Designing a minibinder against phosphoserine phosphatase

The target, phosphoserine phosphatase from leotiomyceta: MSSTSLSYLKTNPQIIFFTDFDGTITLEDSNDFMTDNLGYGYTKRRQGNIDVLENKISFRDSFRDMLDSIKTPFNECLDQLRKNMRLDPYFAQFYYWAKDNNVPIVVLSSGMVPVIKTLLETLLGHPLDDHLTIVANEVESRDGQDINSPGGWQIKYHDDR

The starting binder, 84 residues long: MYLFTLDIKQSNVSEEDGEIVERTRKVEVEVFPDDDEDEDEEEEELEAALEIIKDFLDLMEEIAKERGEEISDLPITMEELYSN

A model of the two together, with the target as the first chain:
């Protein structure tokens, strides 16, 4: 009943819902998972976090170091995430409520668009459409390599300066 | 524009050891009233936006009840932001 159209409202304001991906839609951080299990590991990741808090390294540089430590081909990273990441089951019901009521969703992440897209589509069981927008970083080839070869991919930051 | 920050805290009792387990879901809602409207029209748009937010919160509560979970706390803040 409450998930039906809100057509009874006198005014239908422009409204946008923003949600984080890691730690909000997922039960754990996907970038942490990849770093801890496929990259340089938990101990170095924790030290990197401390170094950022102490202003010894920027968050961007620390995050790039984490992801650069992952030599697993990108498609295999996605396979591991699909198998091991737990998503909040409430997100699917929220997604359809928003769609039924013409309420756009923006998913924000410091991570990578293909990771978020893959996990959301796995949860929903179908492709995303433009009702949901992902705002995150990109994935690019490292040195012209195939991203699905060992060490072949790297993060490309949204503003890429 | 208006920015609502919703920190939805959910709890359940763990079946394994009976401890309370809590989780926070963070949602931000941006509301864009028409800048050309007078004060009464802007209030009507804000009231309509609050009804949409209430409907969302009712949905979250329904889902929690279906799963045997409880929304234990819901701090909400609202602020007006200027686009200059």
């Amino acid at each position: 009943m409450s998930s039906t159209s809100l057509s009874y409202l006198k005014t239908n304001p422009q409204i946008i819902f923003f949600t984080d991906f890691d730690g909000t839609i997922t039960l754990e951080d996907s970038n942490d998972f990849m770093t801890d299990n496929l990259g340089y590991g938990y101990t170095k990741r924790r030290q990197g976090n401390i170094d950022v808090l102490e202003n010894k390294i920027s968050f961007r540089d620390s995050f790039r170091d984490m992801l650069d430590s992952i030599k697993t081909p990108f498609n295999e990273c996605l396979d591991q995430l699909r198998k091991n990441m737990r998503l909040d089951p409430y997100f699917a019901q929220f997604y359809y409520w928003a769609k039924d009521n013409n309420v756009p969703i923006v998913v924000l992440s410091s991570g990578m668009v293909p990771v978020i897209k893959t996990l959301l589509e796995t949860l929903l069981g179908h492709p995303l459409d433009d009702h949901l927008t992902i705002v995150a970083n990109e994935v690019e080839s490292r040195d012209g390599q195939d991203i699905n070869s060992p060490g072949g991919w790297q993060i490309k930051y949204h503003d890429d300066r | 524009m208006y920015l609502f920050t919703l920190d939805i805290k959910q709890s359940n009792v763990s079946e394994e050891d009976g401890e309370i387990v809590e989780r926070t879901r963070k949602v931000e809602v941006e509301v864009f009233p028409d800048d050309d409207e007078d004060e009464d029209e802007e209030e009507e748009e804000l009231e309509a936006a609050l009804e949409i937010i209430k409907d969302f919160l009712d949905l979250m509560e329904e889902i929690a009840k279906e799963r045997g979970e409880e929304i234990s706390d819901l701090p909400i803040t609202m602020e007006e932001l200027y686009s200059n």

The binder's second strand pairs with the target strand at Ile16 and Phe18. Its first helix lies against the target's Leu6, Leu9 and Pro13, and along a helix bearing Tyr90, Phe94 and Trp97. All structures and binding effects here are computed, not measured. Each mutant is built on the baseline, the best design so far, and compared with it.

1. Binder Val31 packs against target Ile15. Would V31I strengthen predicted binding? No, it would weaken it greatly, leaving no reliable pose. The contacts do not explain so large an effect from one added methylene.

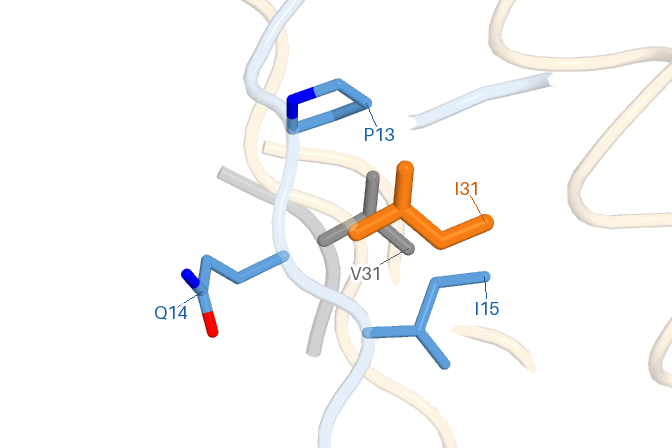
V31I near target Pro13, Gln14 and Ile15, with the old side chain gray, the new one orange and target residues blue. The close-ups each come from a single predicted structure, whose polar contacts are dashed; some don't hold up in repeat predictions, and the text doesn't count them.

2. Binder Leu59 rests on target Trp97, and Arg67 on target Pro89 and Tyr90. Do L59H and R67I hurt predicted binding? Yes, badly, and the pose becomes uncertain. Polar histidine may be a poor partner for Trp97 here, but neither substitution is tested alone.

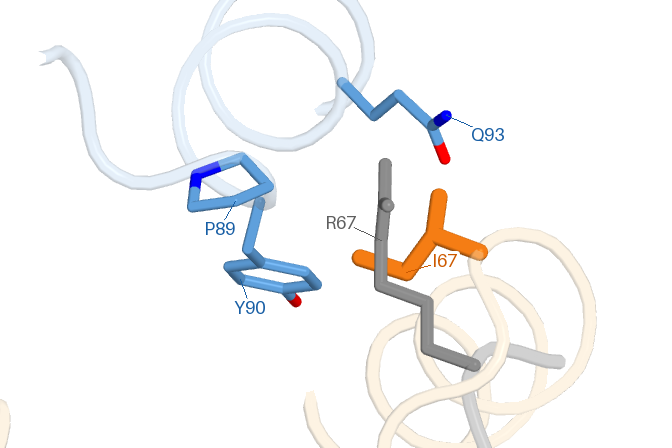
R67I beside target Pro89, Tyr90 and Gln93.

3. Binder Glu30 pairs its backbone with target Ile16 and lies against Phe18, while binder Glu45 touches target Thr11. Do E30S and E45K improve modelled recognition? No, it worsens, with no dependable pose. Serine may cover too little of Phe18, though the charge reversal could also be responsible.

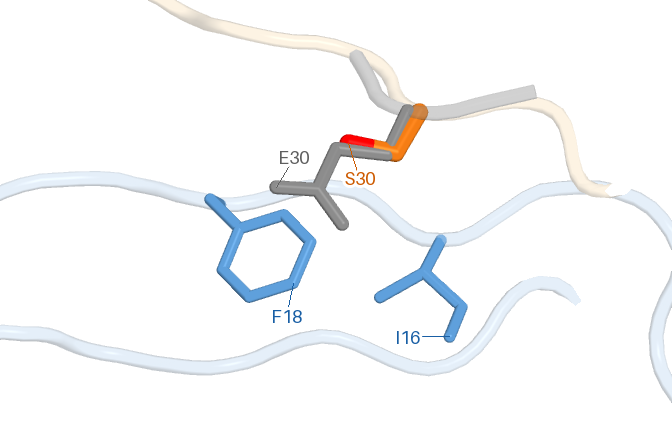
E30S with target Ile16 and Phe18.

4. Binder Ala48 sits against target Thr11 and Pro13, and Ile53 grazes target Ile15. Would A48E with I53F tighten predicted binding? No, it would be far weaker, and the binder cannot be placed reliably. The bulky phenylalanine might disturb helix packing, but its effect is not isolated.

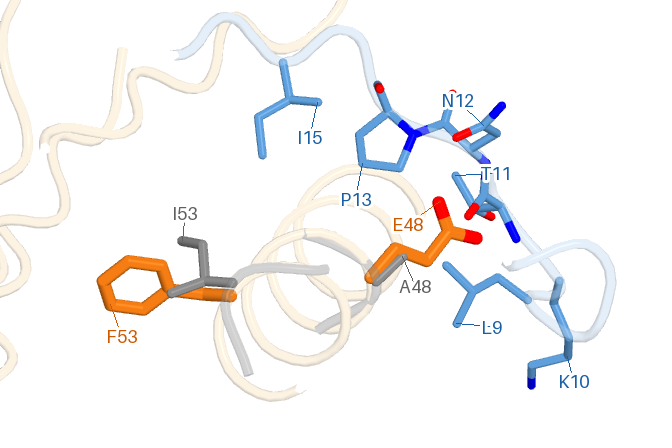
A48E and I53F laid onto the earlier design's pose, near target Leu9 through Pro13 and Ile15.

5. Binder Lys26, in the pairing strand, brushes target Phe18, Thr19, Asp20 and Thr24. Does K26P harm computed binding? Yes, it does, and no convincing pose remains. Proline lacks an amide hydrogen and restricts the backbone, so it probably distorts the strand.

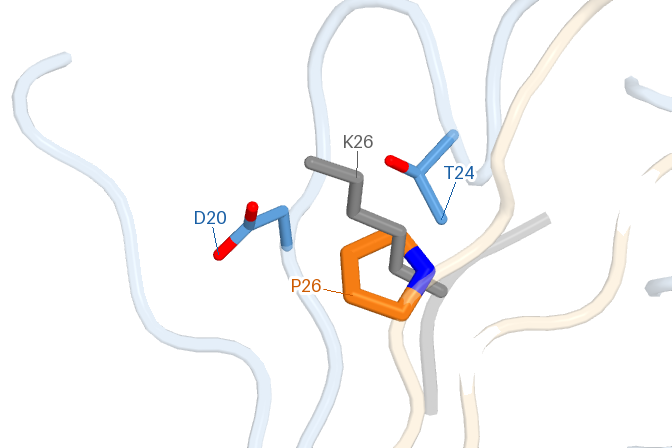
K26P near target Asp20 and Thr24.

6. Binder Ala49 makes only glancing contact with target Pro13 and Ile15. Is A49N expected to improve recognition? No, recognition falls sharply and the pose is unresolved. This nonpolar spot may have little room beyond a methyl group.

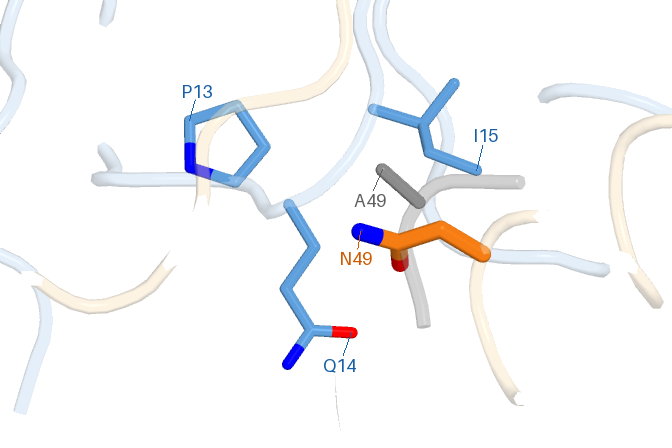
A49N by target Pro13, Gln14 and Ile15.

7. Binder Val27 packs against target Phe17, while Asp58 has no lasting target contact. Would V27I and D58N strengthen predicted binding? Yes, greatly, and this mutant becomes the baseline. Ile27 keeps Phe17 and reaches Thr19, while Asn58 stays clear. Binder Glu45 trades its Thr11 contact for a hydrogen bond to the backbone of target Gln14. Fuller hydrophobic packing is a plausible cause, though removing a negative charge may also count.

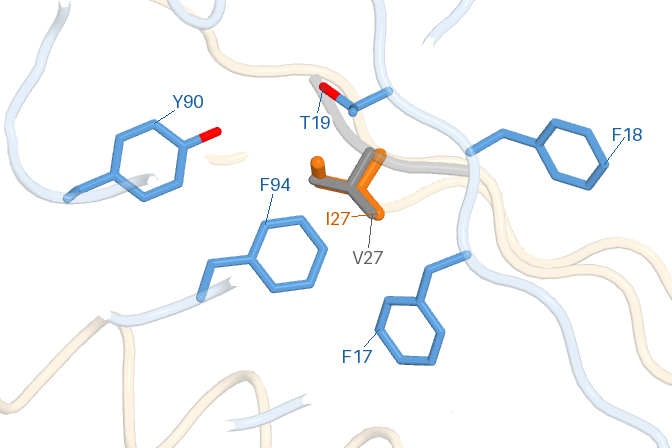
V27I among target Phe17, Phe18, Thr19, Tyr90 and Phe94.

8. Binder Gln10 has no steady contact, Ile63 touches target Tyr90 and Gln93, and Arg67 now forms a salt bridge with target Asp88. Do Q10I, I63V and R67L hurt predicted binding? No, they help, and all three are carried forward. Ile10 meets Tyr90, Val63 keeps both partners, and Leu67 rests on Pro89 and Tyr90. Binder Leu59, Met60 and Ala64 gain contacts with target Gln93, Phe94 and Tyr90, respectively. A snugger nonpolar fit seems to outweigh losing the Arg67 salt bridge, along with binder Arg23's bonds to target Thr24 and Asp88.

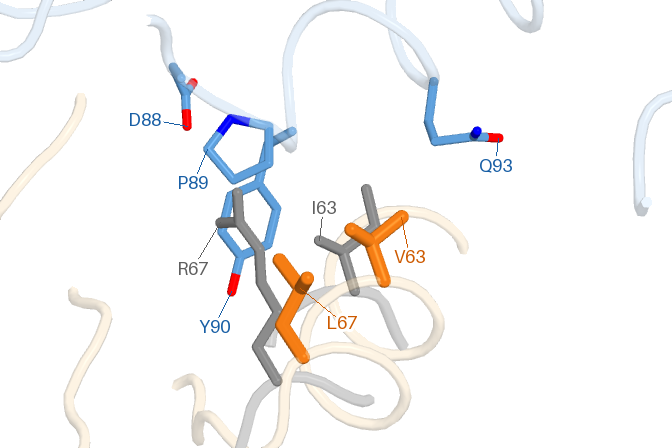
R67L and I63V against target Asp88, Pro89, Tyr90 and Gln93.

9. Binder Arg23 skims target Leu27, Asp88 and Tyr90, Ala49 touches target Pro13, and Met60 lies on target Tyr90 and Phe94. Do R23L, A49L and M60Q improve modelled recognition? No, it is much worse, with no trustworthy pose. Leu49 may crowd the target, as Asn49 might, and Gln60 would bring a polar group to an aromatic patch. The blame cannot be apportioned.

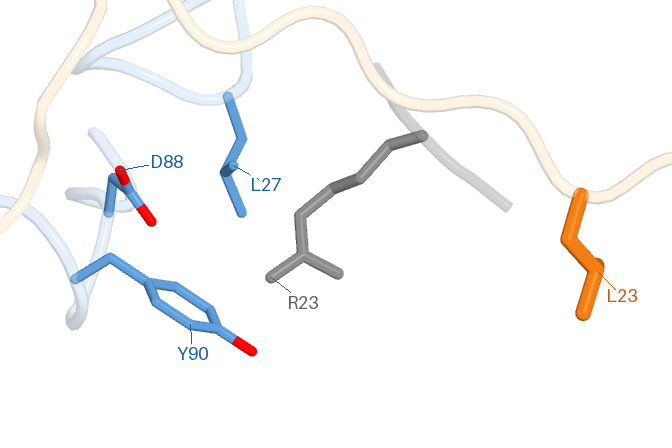
R23L laid onto the earlier design's pose, near target Leu27, Asp88 and Tyr90.

10. Binder Glu66 has no regular partner on the target, and Leu67 covers target Pro89 and Tyr90. Would E66M and L67I strengthen predicted binding? No, it would stay about the same, and the baseline stands. Met66 remains unengaged and Ile67 keeps both contacts. Isoleucine is tolerated here, which casts suspicion on His59 in mutant 2, although that baseline differs.

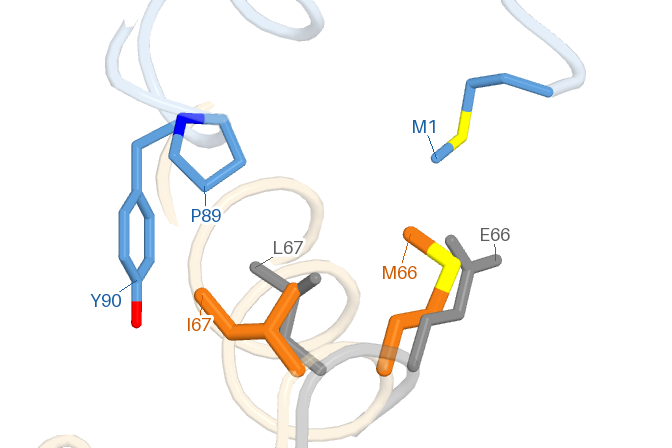
L67I and E66M with target Met1, Pro89 and Tyr90.

11. Binder Ile10 leans on target Tyr90. Does I10T hurt computed binding? No, it helps, giving a new baseline. Thr10 still touches Tyr90, and binder Glu69 now packs there too. Binder Arg23 gains contact with target Leu27 and a hydrogen bond to the backbone of target Gly23, while Ile27 loses Thr19. The smaller, more polar side chain may let its neighbours settle more favorably.

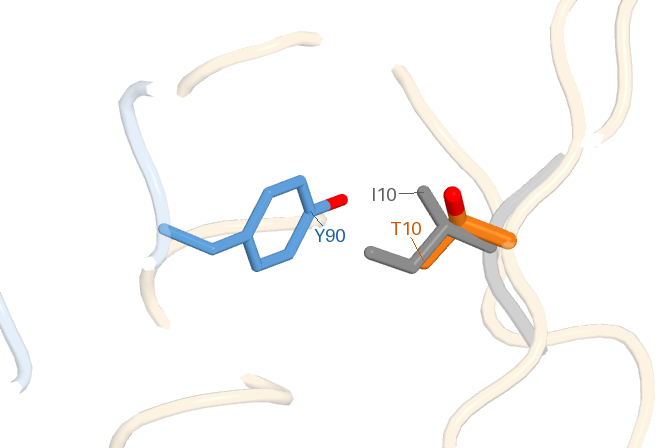
I10T next to target Tyr90.

12. Binder Val31 still contacts target Ile15, and Glu66 remains unengaged. Do V31I and E66Q improve predicted recognition? No, it is essentially unaffected, and neither is kept. Ile31 retains Ile15, and Gln66 finds no steady partner. The contrast with mutant 1 suggests that the improved interface absorbs changes the starting one cannot.

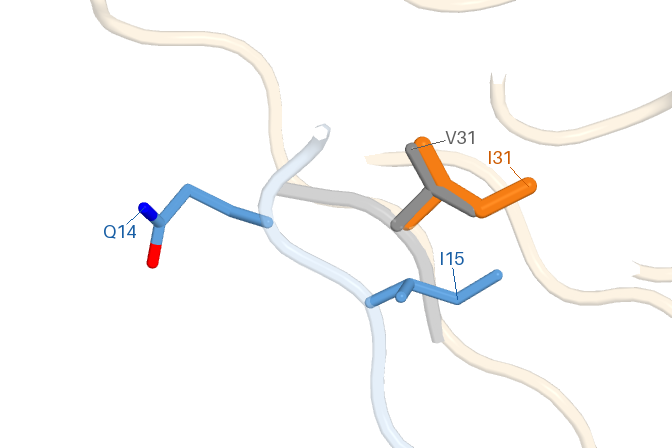
V31I beside target Gln14 and Ile15.

13. Binder Ala48 touches target Pro13, while Glu69 packs against and hydrogen-bonds to target Tyr90. Would A48E and E69Q make predicted binding stronger? No, it would barely change, so the baseline holds. Glu48 touches target Leu9, Lys10, Thr11 and Pro13, hydrogen-bonding to Thr11 and to the backbones of Lys10 and Thr11. Gln69 keeps only the hydrogen bond. The new bonds may merely repay the cost of stripping water from a charge.

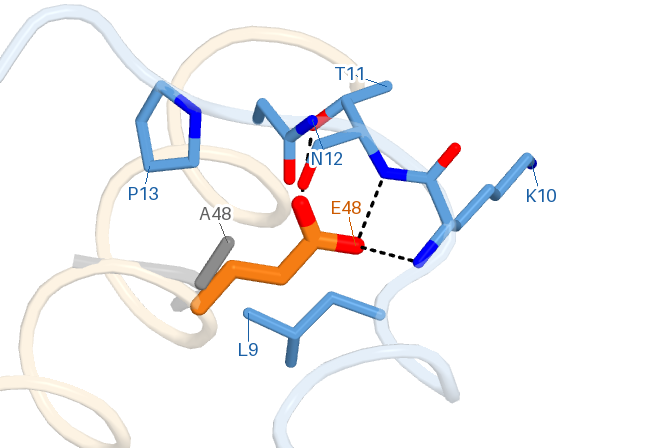
A48E along target Leu9 through Pro13.

14. Binder Glu30 still bonds to the backbone of target Ile16 and rests on Phe18. Does E30Q impair modelled binding? No, it is essentially unchanged, and the substitution is dropped. Gln30 preserves both interactions, suggesting that the charge is dispensable.

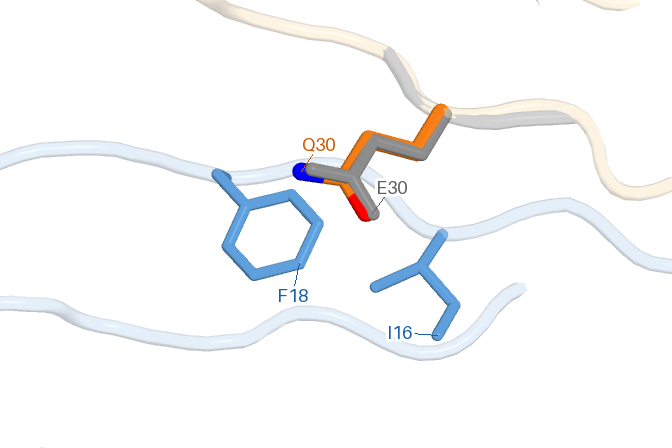
E30Q with target Ile16 and Phe18.

15. Binder Phe56 nestles among target Phe17, Phe94 and Trp97. Does F56W improve predicted recognition? No, recognition worsens, so phenylalanine stays. Trp56 meets the same partners, and binder Ile27 regains target Thr19. The contacts do not explain the decline, though the larger ring may fit less comfortably.

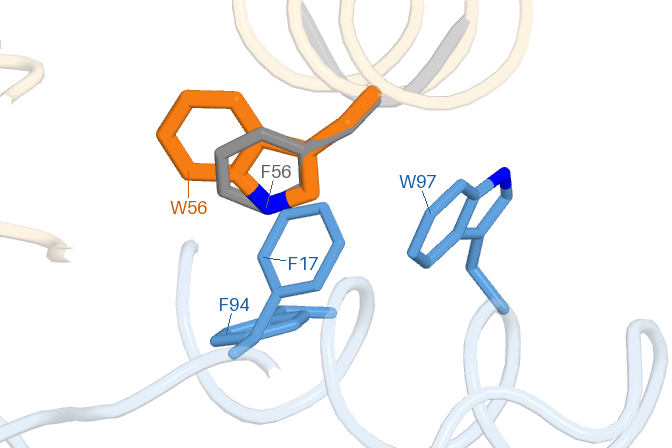
F56W among target Phe17, Phe94 and Trp97, with the old binder laid onto the new pose.

16. Binder Glu30 engages target Ile16 and Phe18, Glu42 has no persistent contact, and Glu69 meets target Tyr90. Would E30Q, E42Q and E69Q strengthen predicted binding? No, it would remain much the same, and none is adopted. Gln30 keeps its contacts, Gln42 stays clear, Gln69 retains only its hydrogen bond, and Ile27 again reaches target Thr19. These charges seem to matter little.

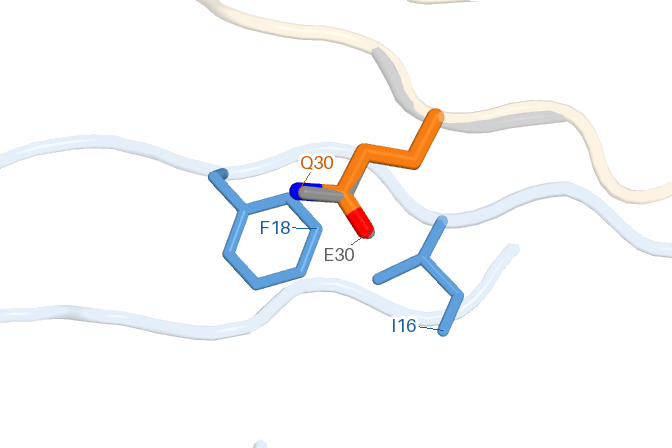
E30Q from the triple mutant, beside target Ile16 and Phe18.

The best design is mutant 11, which differs from the start by Q10T, V27I, D58N, I63V and R67L. Its predicted binding is far better, and its interface is modelled with confidence.

Its sequence: MYLFTLDIKTSNVSEEDGEIVERTRKIEVEVFPDDDEDEDEEEEELEAALEIIKDFLNLMEEVAKELGEEISDLPITMEELYSN

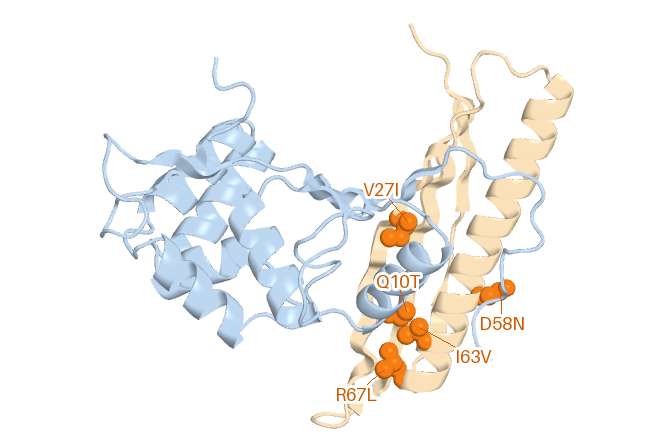
The final complex, with the target pale blue, the binder pale orange and side chains that differ from the start as orange spheres.

The predictions favor a regular binder strand whose residues 28, 30 and 32 pair with the backbones of target Phe18, Ile16 and Gln14. Branched nonpolar side chains at binder positions 27, 29 and 31 cover target Ile15 and Phe17. On the binder helix, hydrophobic Ile52, Phe56, Leu59 and Met60 together cover the surface around target Phe17, Phe94 and Trp97. Target Tyr90 is best served by binder Thr10, compact Val63 and Ala64, and leucine or isoleucine at 67. Binder Arg25 adds a salt bridge to target Asp88, and binder Asp55 a hydrogen bond to Trp97.

The models argue against proline at binder position 26, enlarging Ala49 and tryptophan at 56. Less certainly, they disfavor polar residues at 59 or 60. Extra hydrogen bonds at 48 and neutralized peripheral glutamates bring no clear predicted gain.